Client: My target is a secretion system C-terminal sorting domain-containing protein from Bacteroidota, possibly just one domain of it: MDCPPAPKPFTDKCIQMHIESLQPMLVEDSSHLTVLDCTTGRLVLKVLDIQGRVAKTVVTSMEEGNQRIALNMSDLRSGVYVLNAFFRDSFIKSFRFTKQ

The starting binder is an antibody Fv: VH: EVQLQESGPSLVKPSQTLSLTCSVTGDSIEKMIWSWIRKFPGNKLEYMGYISEDGTTYYHPSLKSRISITRDTSKNQYYLQLNSVTTEDTATYYCASHLTAVWGAGTTVTVSS VL: DIVLTQSPATLSVTPGDSVSLSCRASQSVNYLLHWYQQKSHESPRLLIKYVDILESGIPSRFSGSGSGTDFTLSINSVETEDFGMYFCQQANFESSTFGGGTKLEIK

This is the structural model for those sequences.
Amino acid sequence: MDCPPAPKPFTDKCIQMHIESLQPMLVEDSSHLTVLDCTTGRLVLKVLDIQGRVAKTVVTSMEEGNQRIALNMSDLRSGVYVLNAFFRDSFIKSFRFTKQ
Amino acid sequence: EVQLQESGPSLVKPSQTLSLTCSVTGDSIEKMIWSWIRKFPGNKLEYMGYISEDGTTYYHPSLKSRISITRDTSKNQYYLQLNSVTTEDTATYYCASHLTAVWGAGTTVTVSS
Amino acid sequence: DIVLTQSPATLSVTPGDSVSLSCRASQSVNYLLHWYQQKSHESPRLLIKYVDILESGIPSRFSGSGSGTDFTLSINSVETEDFGMYFCQQANFESSTFGGGTKLEIK
């Protein structure tokens, strides 16, 4: 169920979209985030290294429906990272990946 | 090397506001996500919330009506406010980096008349 | 909230034994599972991050494994300094929670 935008005093957990996958998870230069059943809105991806530093932030505007978002990871040093996804300021999901 | 140190009162009366400071050395607080965690008598740990590198915050739902986490980047400090405390808020409070091993030494706060 | 259930609550062993501590999540936690040791009167100490990555300075007798909802901390040949409390944490941005802990004590 899509959340109506008007009555803001109740929970903000009414989000139908899913982030299906981040692939590949062994990353040379790029990976792709597969998103299903999205509505319009702001998607923020925060990529943290294993020290907890924010290594990069990707901000994009989402369209309705299913989308596959290309992510350029060529600027990351080799290592383990966690990509954290926020949609309309709500946390959705995290993915661990390794940059080769 | 990043180090964290909590400071603030050790005794707070019921219904008052608990205010704690975390001082961070060895890195800029603008590079990481910073958390408050507390440990109750009986060894139960509770994650309270965080402040992101860009200043946005998240609060555990059970505390959302009473908690505020803020920062002062010029002092390299971040802060916890917990309003309307009760004796159930008696705990050891830790500041910590969100996804790393760095924890402060902890500060014990007793809420008592 | 994601509930983390640690078992056993107490584990009594002789130094030299190898042990496994369980952490079970009420729903998938996507590799954001960390393990901590806490000895009396000390701050928690990170042992394993992201399921299976050993933190720098932690002895190699510690290891982590698991996926989805079932996770294990293993200690190969327990040493006397290893006795204390062990906690798992899931570190999702909106729902980070800790398990109730496992006490590792001398038999």
């Amino acid at each position: 169920m899509d959340c109506p935008p008007a009555p803001k005093p109740f929970t903000d957990k009414c989000i139908q979209m899913h982030i299906e996958s981040l692939q590949p998870m062994l990353v040379e230069d790029s990976s792709h985030l597969t998103v299903l059943d999205c509505t319009t809105g702001r998607l923020v991806l925060k990529v943290l290294d294993i020290q907890g530093r924010v290594a990069k932030t990707v901000v994009t505007s989402m369209e309705e429906g299913n989308q596959r978002i290309a992510l350029n990871m060529s600027d990351l040093r080799s290592g383990v990272y966690v990509l954290n996804a926020f949609f309309r300021d709500s946390f959705i999901k995290s993915f661990r990946f390794t940059k080769q | 090397e990043v180090q964290l140190q909590e400071s603030g009162p050790s005794l707070v009366k019921p219904s008052q506001t608990l205010s704690l400071t975390c001082s961070v050395t060895g890195d800029s607080i603008e590079k990481m996500i910073w958390s408050w965690i507390r440990k109750f008598p009986g060894n139960k740990l509770e994650y309270m919330g965080y402040i992101s590198e860009d200043g946005t915050t998240y609060y555990h739902p059970s505390l959302k009506s009473r908690i505020s986490i803020t920062r002062d980047t010029s002092k390299n400090q971040y802060y916890l406010q917990l309003n309307s405390v009760t004796t159930e808020d008696t705990a050891t409070y830790y500041c910590a980096s969100h996804l790393t091993a760095v924890w402060g030494a902890g500060t014990t706060v007793t809420v008592s008349s | 909230d994601i509930v983390l259930t640690q078992s056993p609550a107490t584990l009594s062993v002789t130094p030299g034994d190898s042990v496994s501590l369980s952490c079970r999540a009420s729903q998938s936690v996507n590799y954001l599972l960390h393990w901590y040791q806490q000895k009396s009167h000390e701050s928690p100490r990170l042992l394993i991050k992201y399921v299976d990555i050993l933190e720098s300075g932690i002895p190699s007798r510690f290891s982590g494994s698991g996926s989805g909802t079932d996770f294990t901390l293993s200690i190969n040949s327990v040493e006397t300094e290893d006795f204390g409390m062990y906690f798992c944490q899931q570190a999702n941005f909106e729902s980070s929670t800790f398990g109730g802990g496992t006490k590792l004590e001398i038999k």

Where does it sit?

Consultant: It covers strands bearing the target's hydrophobic L48, V82, F86 and F91 and positively charged K46 and R96, plus the loop from I50 to V54. Binder residues are marked VH or VL; unmarked residues are the target's. Numbering runs sequentially along each chain rather than following an antibody scheme. Every structure and outcome here is a prediction, with no measurement behind it.

Client: The first round combines VH K31->L, VH I33->F, VL Y50->F and VL F93->W. What happens?

Consultant: Originally, VH K31 forms a backbone hydrogen bond with V54, and VH I33 touches L48 and V54. VL Y50 contacts I50, V82 and R96, while VL F93 rests against N84, F86 and F91. The combination ranks lower than the start. The tryptophan adds L48, but VH F33 trades L48 for K46, and VH S52 loses its hydrogen bond to K46. No single substitution can be blamed.

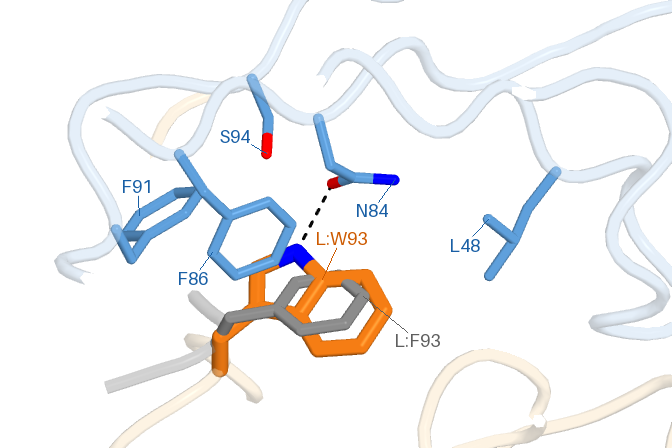
VL F93->W, with the old side chain gray, the new one orange and target L48, N84, F86, F91 and S94 blue. Each close-up shows one of several predicted models, with close polar atoms joined by dashes; the text follows the consensus of the predictions, so the two can differ.

Client: What about VL F93->Y alone, against that same patch?

Consultant: It is predicted to diminish binding, so the start remains the working design. Tyrosine hydrogen-bonds to N84 but lets go of F91, apparently a poor exchange.

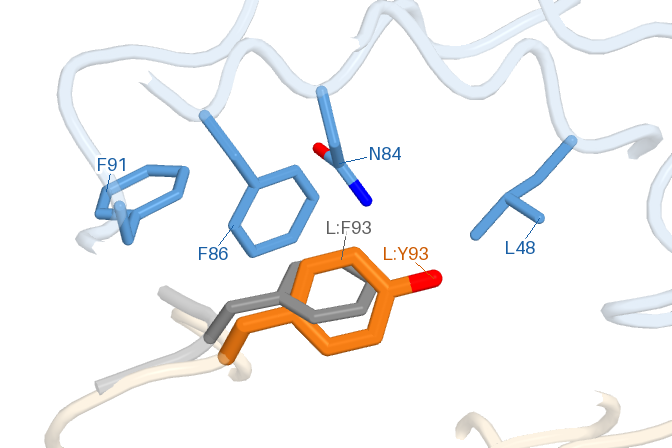
VL F93->Y beside target L48, N84, F86 and F91.

Client: And VH K31->R, VH E53->D, VL N30->D and VL E94->N together?

Consultant: Beforehand, VH K31 bonds to V54's backbone, VH E53 pairs with K46 and touches V54, and VL N30 grazes K93 and S94. VL E94 forms a salt bridge with K13 and a hydrogen bond to F91's backbone. This set ranks higher and becomes the working design. The links to V54, K46 and F91 survive, and VH L99 gains G52. However, the K13 bridge goes, as do VH S52's bond to K46 and VH T100's contact with Q51, and VH R31 lies near the like-charged R53. These contacts don't explain the gain or single out a substitution.

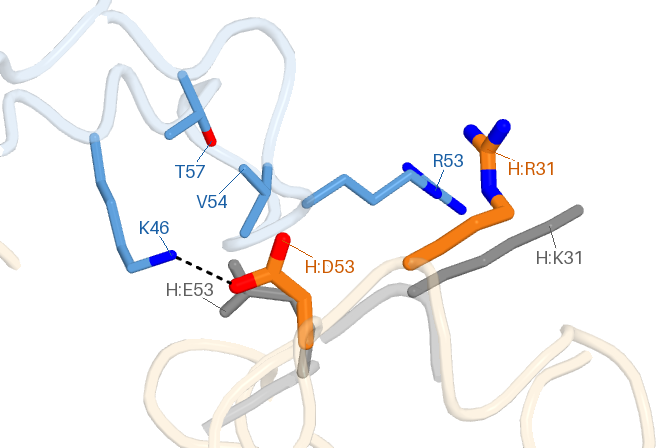
VH E53->D and VH K31->R near target K46, R53, V54 and T57.

Client: How does VL F93->Y fare in this background?

Consultant: The phenylalanine still lies against N84, F86 and F91, and replacing it again ranks worse. This time tyrosine keeps those partners, though VH L99 loses G52. Losing F91 therefore cannot explain both results; the cost of partly burying a hydroxyl might.

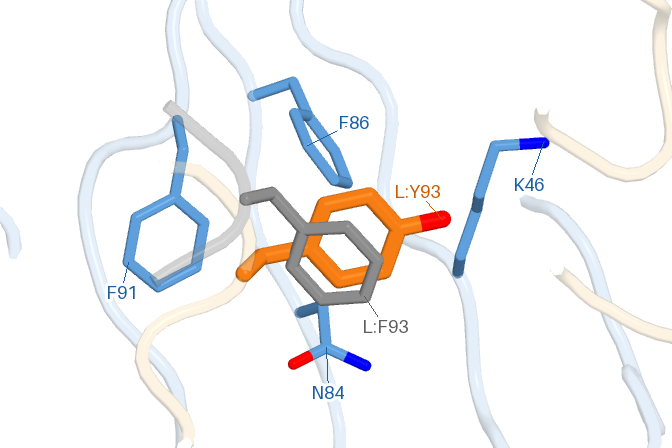
VL F93->Y with target K46, N84, F86 and F91.

Client: VL Y31 leans on F95 and R96. What does VL Y31->M do?

Consultant: It is predicted to be helpful and is carried forward. Methionine retains only R96, so extra contact isn't the explanation. Perhaps this spot prefers a side chain without a polar hydroxyl.

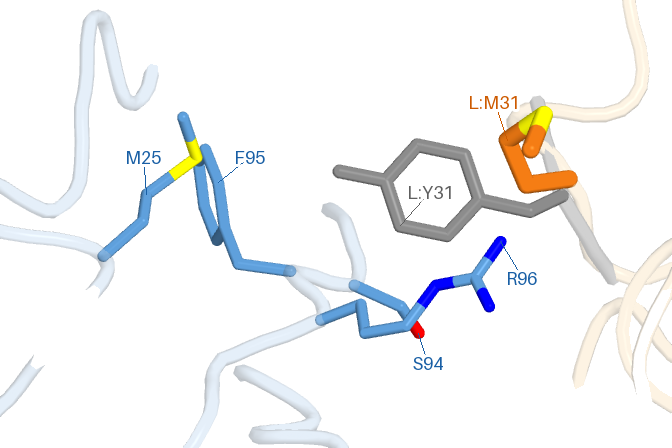
VL Y31->M near target M25, S94, F95 and R96.

Client: What about VH D53->Q, where aspartate pairs with K46 and touches V54?

Consultant: That variant is less likely to bind, by the model. Glutamine keeps V54 but cannot form the salt bridge. VH S52 regains its hydrogen bond to K46, which seems not to make up for the missing negative charge.

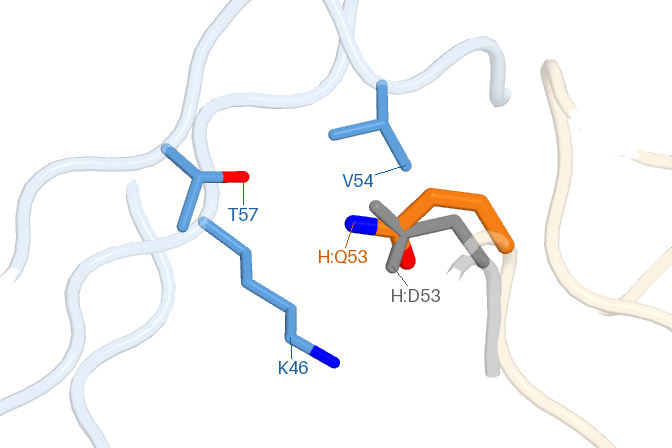
VH D53->Q beside target K46, V54 and T57.

Client: And VL N94->M?

Consultant: The asparagine sits against F91 and hydrogen-bonds to its backbone. Methionine ranks far lower than the working design. It touches both F86 and F91 but forfeits the bond, suggesting that this polar link matters more than added hydrophobic contact.

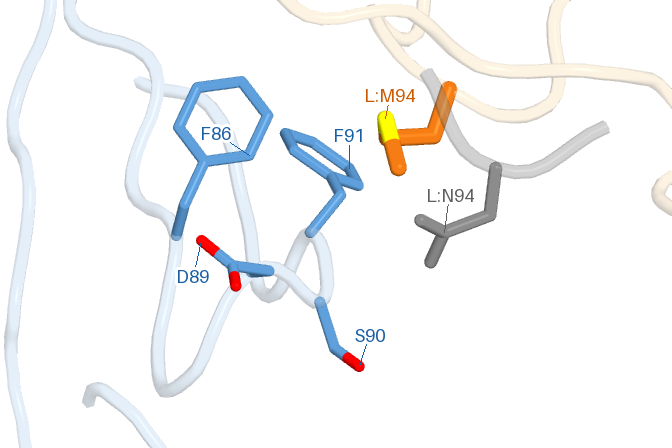
VL N94->M among target F86, D89, S90 and F91.

Client: VL K49->V is in the framework. How does it fare?

Consultant: That lysine lies along I50 and donates a hydrogen bond to its backbone. The substitution is predicted to be very harmful. Valine only brushes I50, and VL L32 loses F91, despite gains elsewhere with V54 and V80. Lysine's reach and bonding tip probably help secure the loop.

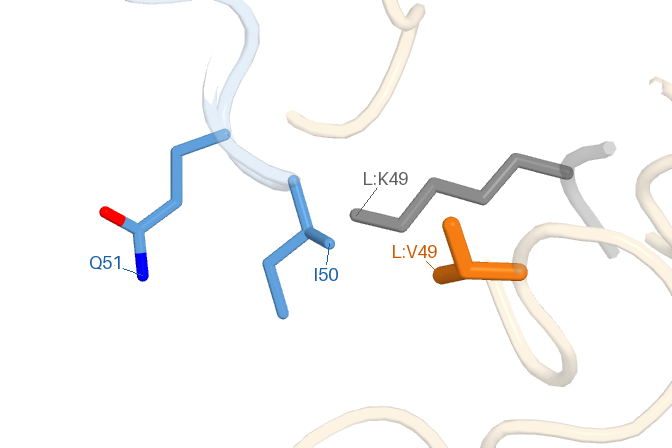
VL K49->V next to target I50 and Q51.

Client: VL L32 contacts F91 and S94. What comes of VL L32->V?

Consultant: Predicted binding diminishes sharply. Valine hardly reaches S94, misses F91, and the binder shifts on the target. Leucine's extra length may help seat the light chain.

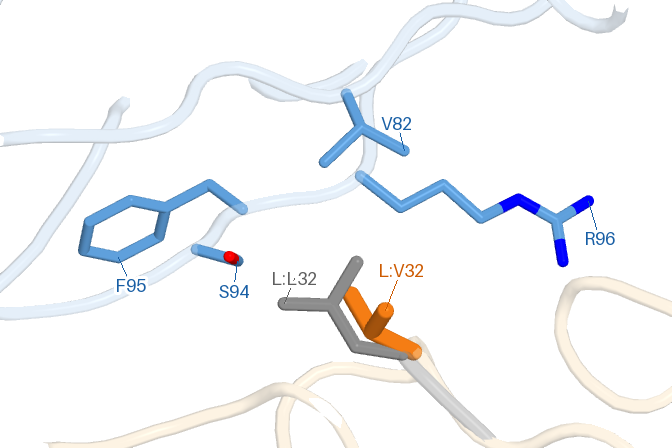
VL L32->V near target V82, S94, F95 and R96, with the old binder overlaid on the new pose.

Client: How about VL Y50->I?

Consultant: The tyrosine covers I50 and V82, and its backbone hydrogen-bonds to R96. Isoleucine ranks much worse. It keeps V82 and the bond, and rests against R96, but loses I50, while VL L32 loses F91. New contacts elsewhere with V54 and S94 don't compensate. A broad ring probably spans loop and strand better.

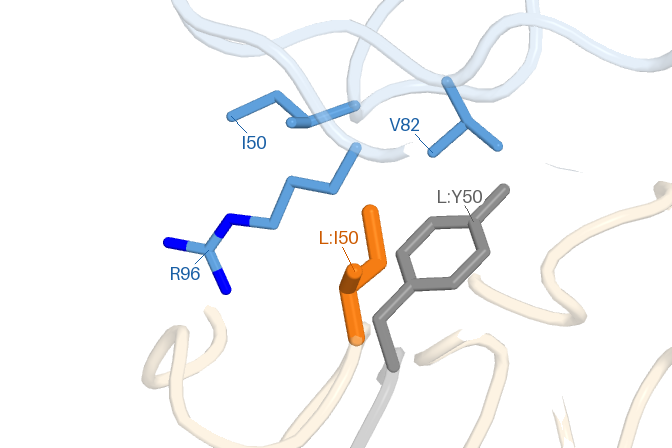
VL Y50->I with target I50, V82 and R96.

Client: What if VL F93->D puts a charge against N84, F86 and F91?

Consultant: By the model, that design is far less likely to bind. Aspartate merely skims F91, the binder moves, and VL L32, VL N92 and VL N94 all lose interactions with F91. A small charged group presumably suits this aromatic patch poorly.

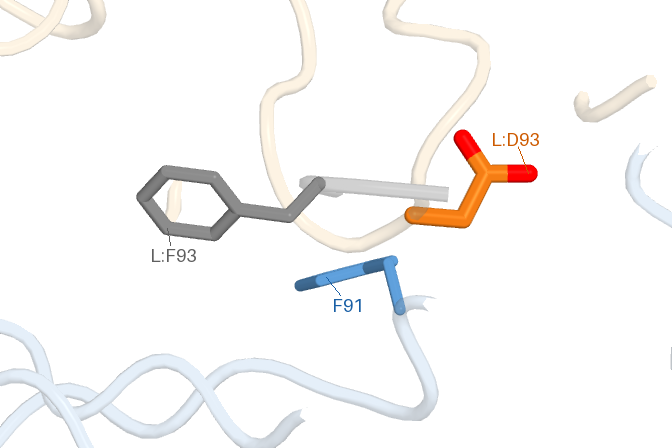
VL F93->D beside target F91, with the old binder superimposed on the new pose.

Client: On the heavy chain, VH Y50 only grazes F86. What does VH Y50->D do?

Consultant: It ranks far lower. Aspartate makes no lasting target contact, but so small a loss hardly explains the drop. The ring might support neighboring binder loops.

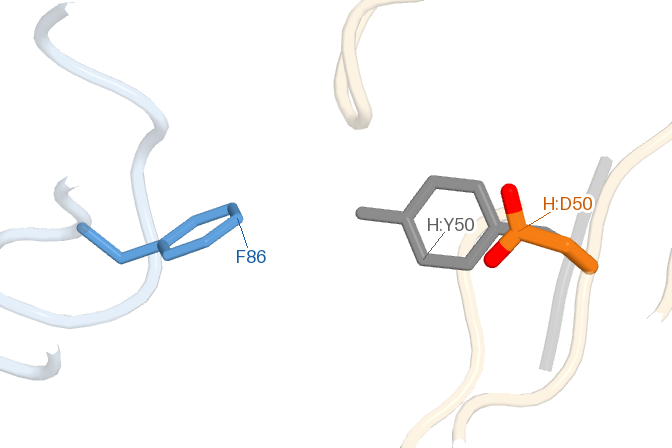
VH Y50->D near target F86.

Client: The next round combines VL L32->D, VL Y50->F, VL I53->N and VL F93->Y. What is the result?

Consultant: In the working design, VL L32 touches F91 and S94, VL Y50 and VL I53 share I50 and R96, and VL F93 occupies its usual patch. Together the substitutions are predicted to diminish binding greatly. The binder repositions, VL Y93 lands by H18, I19 and I92, and VL K49 loses I50. Making two hydrophobic positions polar may contribute, but their effects aren't isolated.

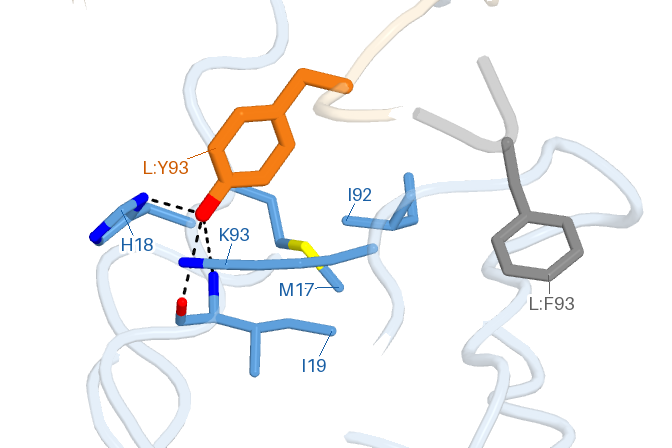
VL F93->Y with target M17, H18, I19, I92 and K93, the old binder laid over the new pose.

Client: And VL F93->I, swapping the ring on N84, F86 and F91 for a branched side chain?

Consultant: That ranks much worse. Isoleucine holds N84 and F86 but misses F91, and VL N94 loses its hydrogen bond there. Hydrophobicity alone seems insufficient without phenylalanine's shape.

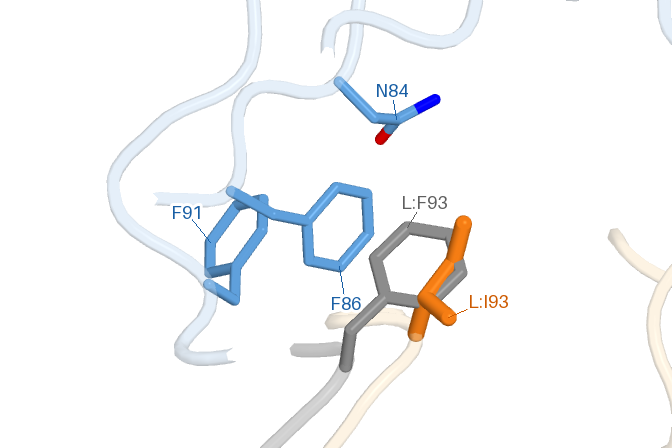
VL F93->I beside target N84, F86 and F91.

Client: VL M31 touches R96. What happens with VL M31->F?

Consultant: It is predicted to boost binding and joins the working design. The ring reaches V82, S94, F95 and R96. Since methionine outranks tyrosine and phenylalanine outranks methionine, this spot appears to favor broad nonpolar contact without a hydroxyl.

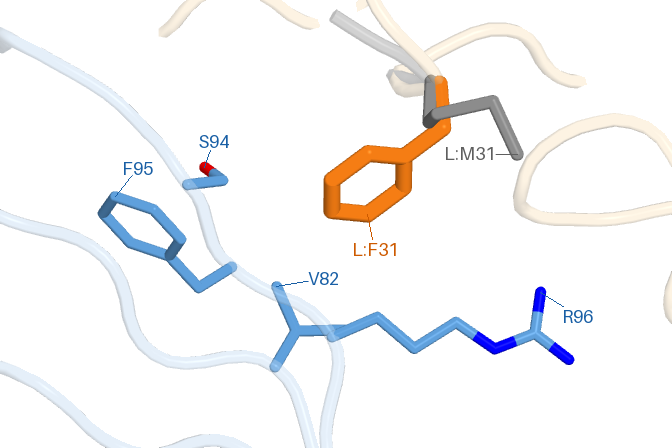
VL M31->F with target V82, S94, F95 and R96.

Client: What about VH I33->F by itself?

Consultant: The isoleucine now makes only glancing contact with L48 and V54. The substitution is predicted to be harmless, ranking about the same, and isn't kept. Phenylalanine settles against K46 and V54, but the closer contact brings no evident benefit.

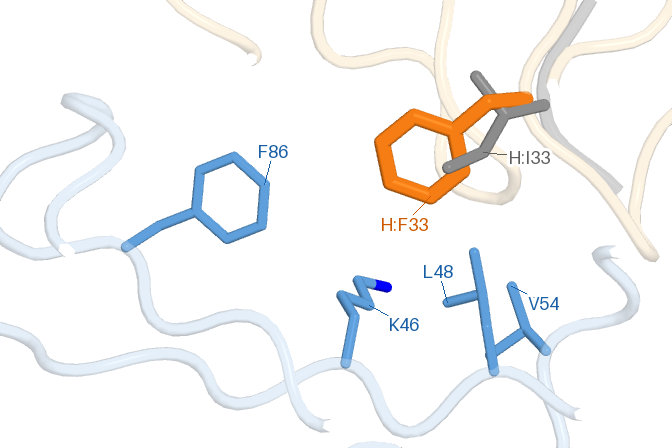
VH I33->F near target K46, L48, V54 and F86.

Client: Which design is best overall?

Consultant: The one carrying VH K31->R, VH E53->D, VL N30->D, VL Y31->F and VL E94->N. It ranks far higher than the start, and its interface is predicted with confidence: VH: EVQLQESGPSLVKPSQTLSLTCSVTGDSIERMIWSWIRKFPGNKLEYMGYISDDGTTYYHPSLKSRISITRDTSKNQYYLQLNSVTTEDTATYYCASHLTAVWGAGTTVTVSS VL: DIVLTQSPATLSVTPGDSVSLSCRASQSVDFLLHWYQQKSHESPRLLIKYVDILESGIPSRFSGSGSGTDFTLSINSVETEDFGMYFCQQANFNSSTFGGGTKLEIK

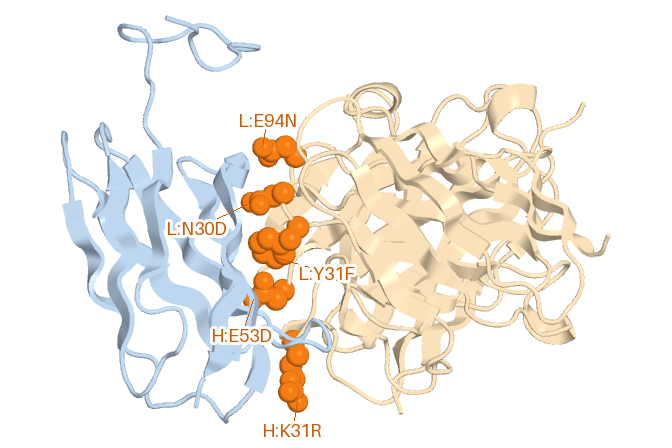
The whole final complex, with the target pale blue, the binder pale orange and side chains that differ from the start as orange spheres.

Client: So what does this target want from a binder?

Consultant: The predictions favor well-fitted nonpolar side chains over the strands: phenylalanine at VL 93 against F86 and F91, phenylalanine at VL 31 across V82 and S94 to R96, and leucine at VL 32. They favor keeping tyrosine at both VL 50 and VH 50, while VH 33 accepts isoleucine or phenylalanine.

Around that core, they favor side chains that hydrogen-bond to the target's backbone, as VL K49 does at I50 and VL N94 at F91, and an acid at VH 53 facing K46. VH D27, VH D54 and VL D52 also form modelled salt bridges, with R53, K46 and R96 respectively, though no round tests them.

They argue against hydroxyls on the rings at VL 31 and VL 93, an acid or a branched replacement at VL 93, shortening VL L32, neutralizing VH D53, and trading hydrogen bonds to the target's backbone for hydrophobic contact.